# Substitutions in a minibinder against an acyl-CoA dehydrogenase/oxidase domain protein

The target was an acyl-CoA dehydrogenase/oxidase C-terminal domain-containing protein from the Terrabacteria group.

Target sequence: MAAVENGRLVVASRALGLAQACLEESVNYAKDRIVLGQAIANYQLVQSKITDMSVGIEAARFLTYRLAWLRDQGVERARKEAGMAKMYAADVAMKSAIDAMQIFGAYSVSDEYPIGRYARNAKVLQIVEGNNDLQRVLIAEYELGIRKEKAKQKV

Starting binder sequence: MEEITLESVLKMDYGSYLILKDKGLDPDIVDLTPEEAEEYVKKNPGAEEKVKERKKELNELFGL

Folding the sequences together gives this model.
């Protein structure tokens, strides 16, 4: 039980770092890249993507860090919360990587920039440690009252 | 498997970021362990201090 939840926390944490890298690369590029006489940081469609990254990362960090803090306090039962943290952090990382690729435009697929590699890594994080479709089912089963605590098994 | 703590999660978050920033290694973070993340945090100036400060902030936020 705890070992599976540990793996999900680890993957969530990797996804947060990846998403942060996407945000930083996007901010740096947007401040340097000039299109139509100004840095692209000044265009609202770029700003909207930066906002989505920032807000999504913050939300995913709170899910992940709060769960880790509760474990430090001795809380042992957190299967739904581990699924939420892993699924959301991986989804945020993937969305952030895709939006970062759009901000970089054609340079996003150049070997000189890391953004394409970040997108591939983000996709792997959605798949490993119980793919995000499995996490969706798990979360819903808890919310619907379908998933129960382990009961005695009949022989 | 090692016990996962708030500190190890913070190191994984920041360690994953540091690997991608400093080395551009691909696809290095998908298998990053807590022990490897701590190593990357230790070798980057100021990173351990940022993790400690963040942990303190989170303990205060969540513990109140």
């Amino acid at each position: 039980m705890a070992a599976v939840e540990n793996g999900r926390l680890v993957v969530a944490s990797r996804a947060l770092g990846l998403a942060q890298a996407c945000l930083e690369e996007s901010v740096n590029y947007a401040k340097d890249r000039i299109v139509l006489g100004q840095a692209i940081a000044n265009y609202q469609l770029v700003q909207s993507k930066i906002t989505d990254m920032s807000v999504g990362i913050e939300a995913a960090r709170f899910l992940t860090y709060r769960l880790a803090w509760l474990r430090d306090q001795g809380v042992e039962r957190a299967r739904k919360e581990a699924g939420m943290a892993k699924m959301y952090a991986a989804d945020v990382a993937m969305k952030s990587a895709i939006d970062a690729m759009q901000i970089f435009g054609a340079y996003s697929v150049s070997d000189e920039y890391p953004i394409g590699r970040y997108a591939r890594n983000a996709k792997v994080l959605q798949i490993v440690e119980g793919n995000n479709d499995l996490q969706r089912v798990l979360i819903a089963e808890y919310e619907l009252g379908i998933r129960k605590e382990k009961a005695k098994q009949k022989v | 498997m090692e016990e996962i703590t708030l500190e190890s999660v913070l190191k994984m978050d920041y360690g994953s970021y540091l690997i991608l920033k400093d080395k551009g290694l691909d696809p290095d973070i998908v298998d990053l362990t807590p022990e490897e993340a701590e190593e990357y945090v230790k070798k980057n100036p100021g990173a351990e201090e940022k993790v400690k400060e963040r942990k303190k902030e989170l303990n205060e936020l969540f513990g109140l």

All structures and binding outcomes described here were computed by a model, and none was measured experimentally.

## 1. T5H and D13L

The T5H/D13L mutant ranked far lower than the starting design and could not be placed reliably on the target. Binder D13, in helix 1, had formed a salt bridge with target R61 and hydrogen bonds to Y65 and the G17 backbone, which a leucine side chain cannot make. Loop residue T5 had only grazed the target.

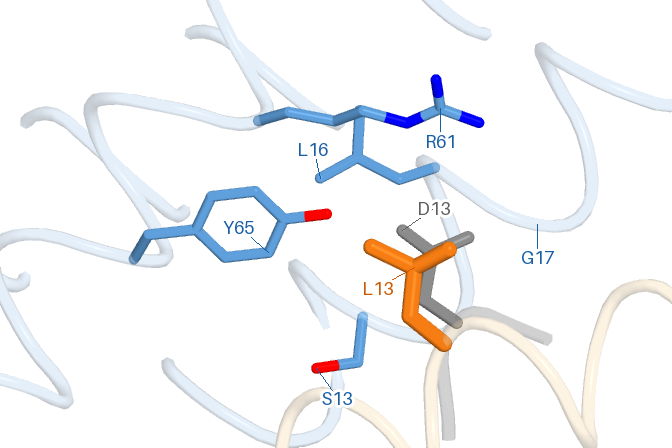
D13L near target L16, G17, R61 and Y65, with the old side chain gray, the new one orange and target residues blue. Each close-up shows one of several predicted models, with close polar atoms joined by dashes; only those that persist from model to model count as bonds in the text.

## 2. Y14L and L32W

Y14L with L32W raised predicted affinity, and this mutant became the running best. Binder position 14 had no stable contact before or after, and loop position 32 kept its backbone hydrogen bond to target R14. The benefit may have been indirect, since binder L25 gained a backbone hydrogen bond to target R117.

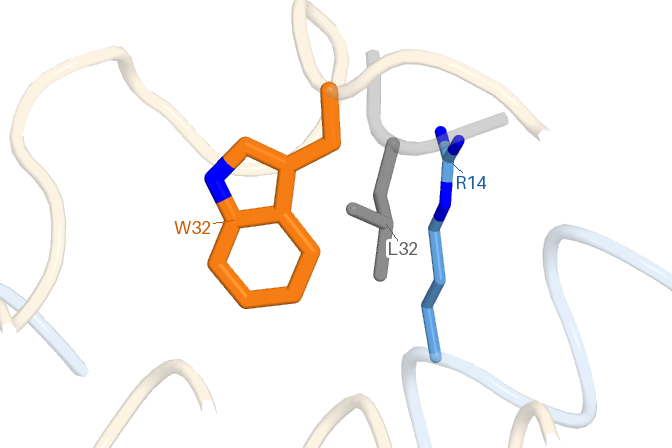
L32W beside target R14.

## 3. D28L and F62Y

The mutant carrying D28L and F62Y was predicted to bind worse. In helix 3, tyrosine preserved the packing and added hydrogen bonds to the backbone of target F62 and R66. In the loop, leucine gave up a salt bridge to target R117 and a hydrogen bond to N121, which may have outweighed those gains.

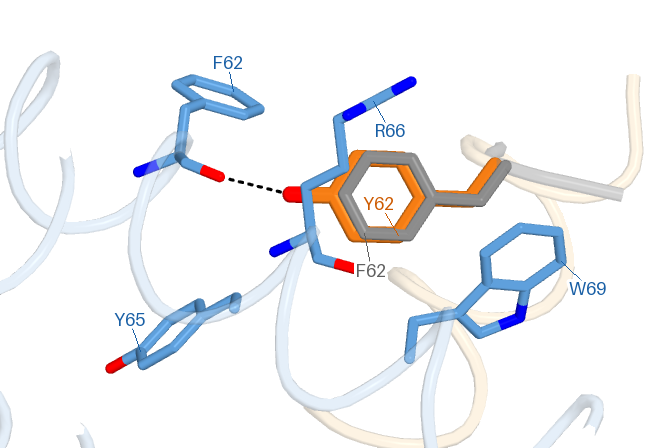
Binder F62Y among target F62, Y65, R66 and W69.

## 4. L6R and D28N

Predicted affinity fell sharply with L6R and D28N. Arginine still lay against target Y65, A68 and W69 and formed a salt bridge with D72, but its charge probably suited this largely nonpolar patch poorly. Binder N28 lost the aspartate's bonds to target R117 and N121, and helix 3 lost contacts with target W69.

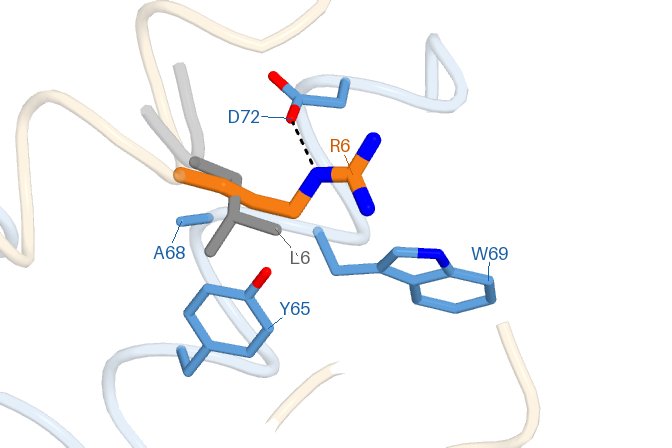
L6R with target Y65, A68, W69 and D72.

## 5. D13I and T33E

Combining D13I with T33E lowered the ranking. Isoleucine rested against target S13, L16 and Y65, but this packing apparently did not replace the salt bridge to R61 and hydrogen bond to Y65. Binder loop position 33 remained at the fringe of the interface.

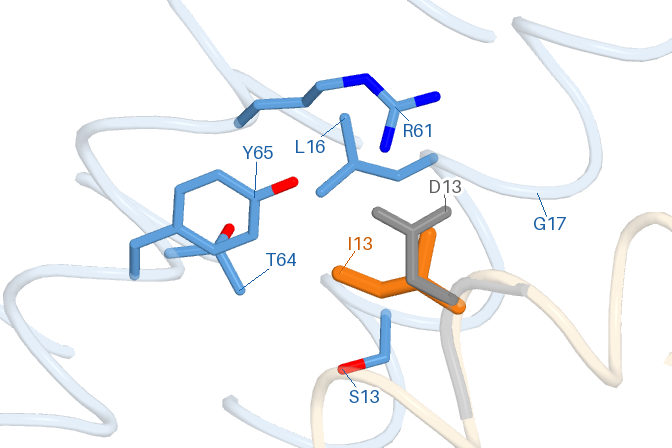
D13I with target S13, L16, R61 and Y65.

## 6. I4Y and Y17S

The I4Y/Y17S mutant had lower predicted affinity than the running best. Binder Y17 had covered target Q20, A21 and E24 and hydrogen-bonded to E24, whereas the short serine reached only G17 and Q20. At binder position 4, tyrosine exchanged contact with target L9 for V10.

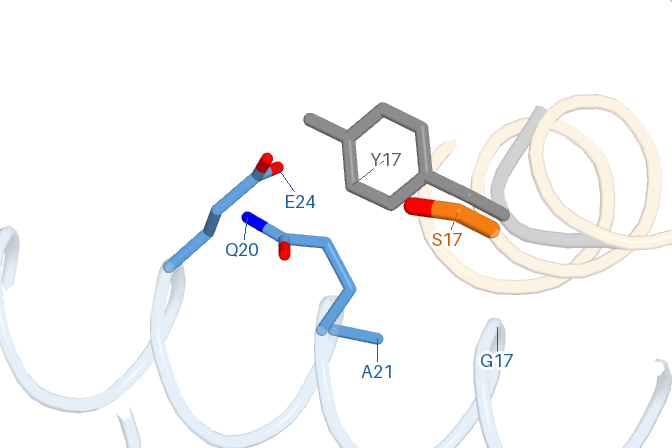
Y17S facing target G17, Q20, A21 and E24.

## 7. D13P and V30I

With D13P and V30I, the binder ranked much lower, and no dependable complex was modelled. Proline removed the carboxylate that paired with target R61 and may also have distorted helix 1. V30I was a milder substitution, at a loop position that had touched target V124.

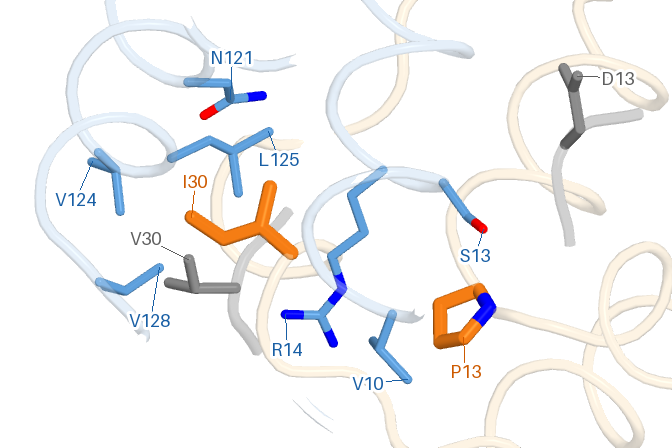
V30I and D13P with target S13, R14, V124 and V128.

## 8. M12E and F62W

M12E together with F62W was predicted to bind better, and both were carried forward. In helix 1, methionine had touched target V10 and S13; glutamate kept the S13 contact and added a salt bridge to R14. Tryptophan laid a larger ring against the same target residues as before, F62, Y65, R66 and W69. Either the charge pairing or the broader aromatic surface could have contributed.

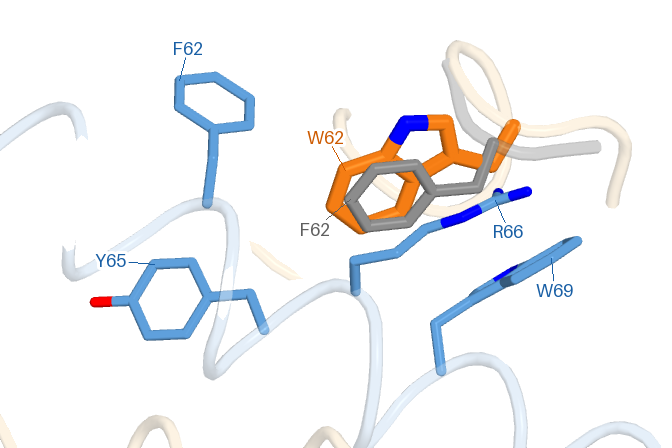
Binder F62W against target F62, Y65, R66 and W69.

## 9. T33W and L64F

T33W and L64F left the ranking essentially unchanged and were not retained. Binder position 33 still only brushed target R14, and terminal position 64 remained without a persistent partner, so the added rings seemed to have little to engage.

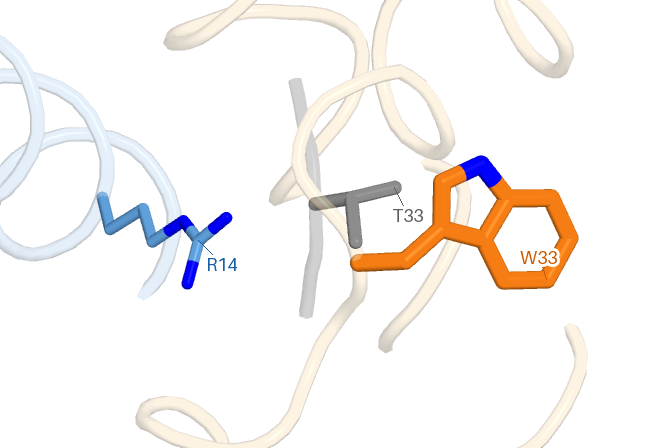
T33W near target R14.

## 10. T5S, L6K and L64M

The T5S/L6K/L64M mutant was predicted to bind far worse, and its placement on the target was uncertain. Of the replaced residues, only L6 had made substantial contact, against target Y65, A68 and W69. As with arginine, a charge on that patch was a plausible cause.

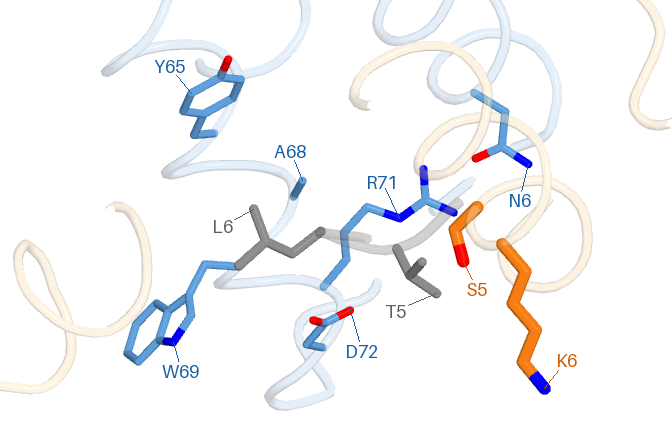
L6K and T5S, overlaid on the earlier design's pose, near target Y65, A68, W69 and D72.

## 11. Y17W, L20N and V30F

Introducing Y17W, L20N and V30F greatly lowered predicted affinity. Both new aromatic residues retained their predecessors' contacts, including the hydrogen bond to target E24. In helix 1, asparagine traded leucine's nonpolar packing against target L18 and A21 for contact with Y118, while binder L25 lost its packing against target R117, Y118 and N121. These losses may explain the decline.

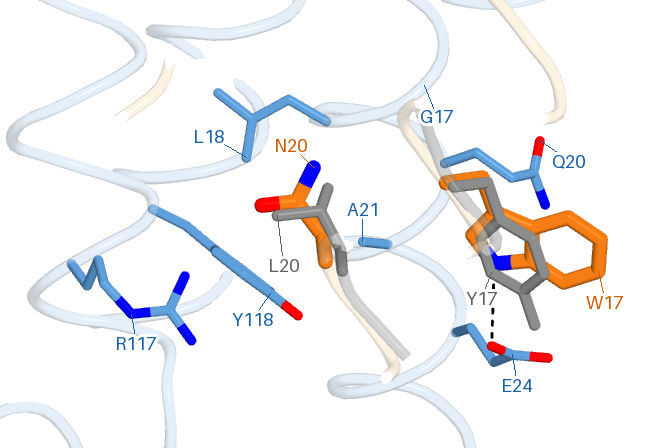
Y17W and L20N with target L18, A21, E24 and Y118.

## 12. L6S and D13S

The L6S/D13S mutant ranked far below the running best. Binder S6 added a hydrogen bond to target D72 but no longer reached W69, and binder S13 lacked the bonds to target R61 and Y65. Helix 3 also lost contacts with target W69, suggesting that the disruption spread beyond the shortened side chains.

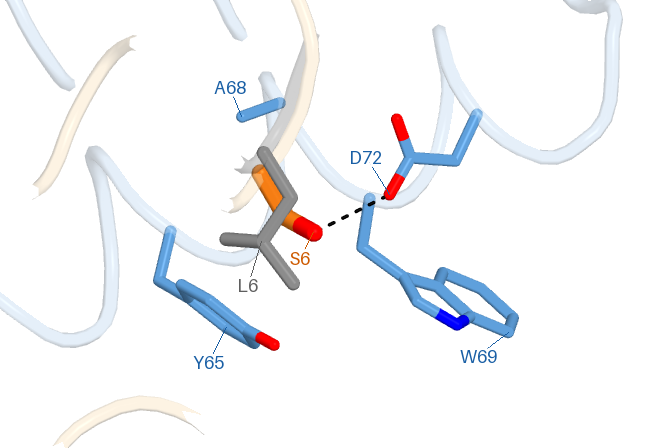
L6S beside target Y65, A68, W69 and D72.

## 13. E2K, L25I and I29V

E2K, L25I and I29V gave a higher-ranking design, which became the running best. In the loop, valine kept the backbone hydrogen bonds to target R14 and N121 and exchanged contact with L18 for V124. However, binder K2 lost a backbone hydrogen bond to target N6, and I25 kept none of leucine's stable contacts. Binder E12, D13 and S16 each gained contact, so helix 1 may have seated better, but the contacts did not fully explain the result.

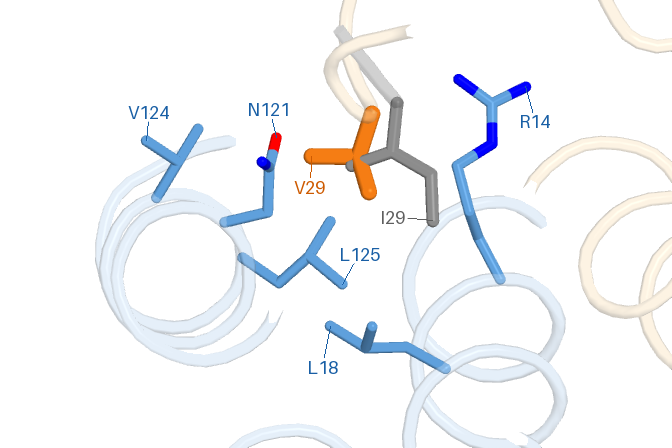
I29V among target R14, L18, N121, V124 and L125.

## 14. E12D and K21G

Predicted binding was much worse after E12D and K21G. The shorter aspartate kept the salt bridge to target R14 but no longer packed against V10 or R14. Glycine removed the lysine's salt bridges to target E24 and E25 and could also have loosened helix 1.

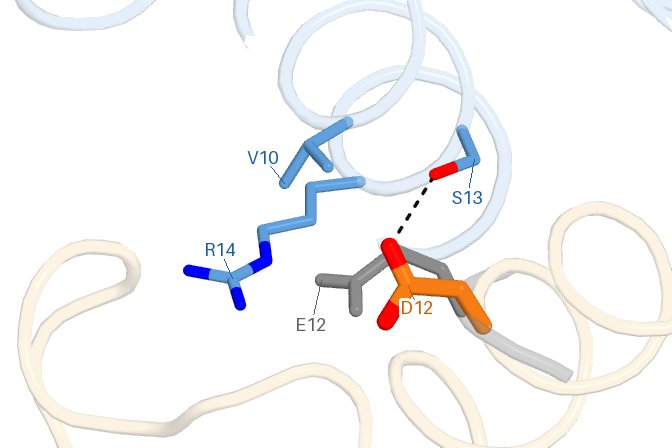
E12D with target V10, S13 and R14.

## 15. E12F and D13S

Pairing E12F with D13S produced a large drop in ranking. Phenylalanine still touched target V10 and S13, and serine hydrogen-bonded to Y65. Neither could form a salt bridge, so the loss of pairing with target R14 and R61 was a likely cause.

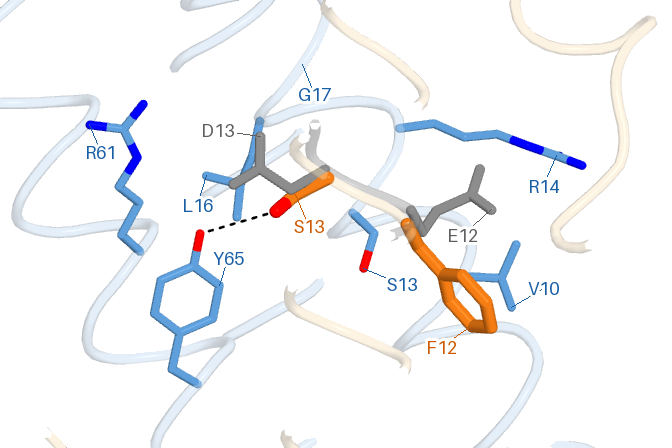
D13S and E12F near target V10, S13, R14, R61 and Y65.

## 16. Y17H, P27Y and V29W

The Y17H/P27Y/V29W mutant was predicted to bind worse. Histidine kept the hydrogen bond to target E24 but not the packing against it, and binder position 27 kept its backbone bond to target R117. Tryptophan lost the backbone hydrogen bonds to target R14 and N121, perhaps because its bulk displaced the loop.

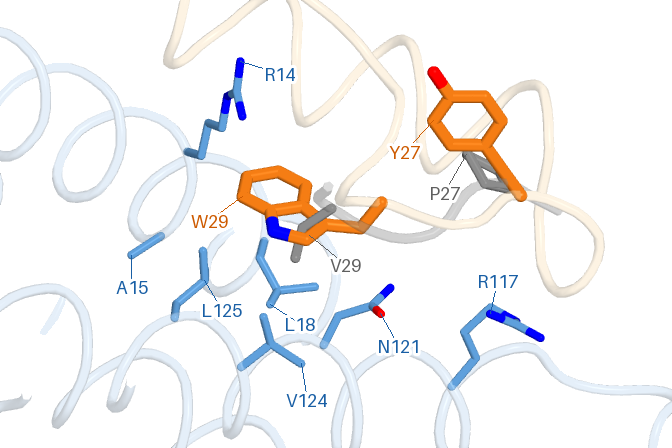
V29W and P27Y with target R14, R117, N121 and L125.

## 17. I4Y, E12F and N59Q

With I4Y, E12F and N59Q, predicted affinity was far lower. Tyrosine again shifted from target L9 to V10, and phenylalanine again forfeited the salt bridge to target R14. In helix 3, the longer glutamine lost the hydrogen bond to target W69. The individual costs could not be separated.

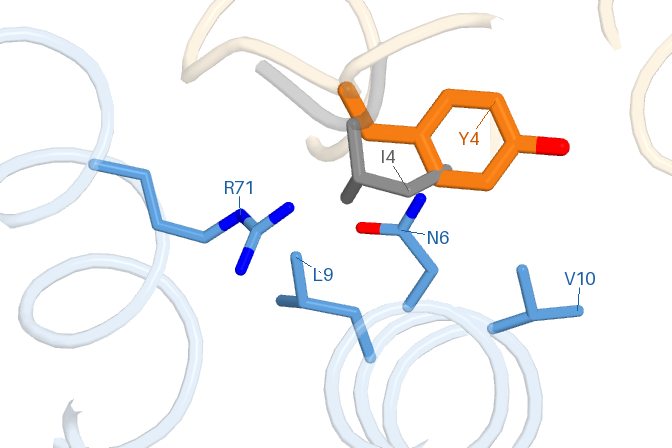
I4Y near target N6, L9 and V10.

## The final design and what the predictions favored

Mutant 13 was the best design overall and ranked far higher than the start. It carried E2K, M12E, Y14L, L25I, I29V, L32W and F62W, and its interface was predicted with confidence.

Final binder sequence: MKEITLESVLKEDLGSYLILKDKGIDPDVVDWTPEEAEEYVKKNPGAEEKVKERKKELNELWGL

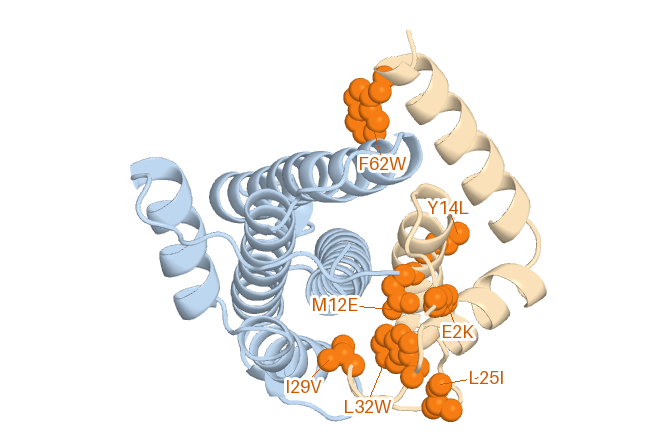
The final complex, with the target pale blue, the binder pale orange and side chains that differ from the start as orange spheres.

Because substitutions were always made in combination, the preferences at single positions are inferences. Along binder helix 1, the predictions favored complementary charges: E12 for target R14, D13 for target R61, and K21 for target E24 and E25. They also favored a large hydrogen-bonding aromatic at binder position 17, reaching target E24, and leucine at position 20, against target L18.

The target patch around Y65 and W69 was best served by nonpolar binder residues L6, V9, L10, L58 and W62, with N59 supplying a hydrogen bond. In the binder loop, the predictions favored aspartate at position 28 and a compact aliphatic residue at 29, with backbone hydrogen bonds to target R14 and N121 intact.

They disfavored designs that replaced binder D13, put a charged or small polar residue at position 6, removed the charge at 12 or 21, or crowded position 29. Extra aromatic bulk at peripheral binder positions 33 and 64 brought no predicted benefit.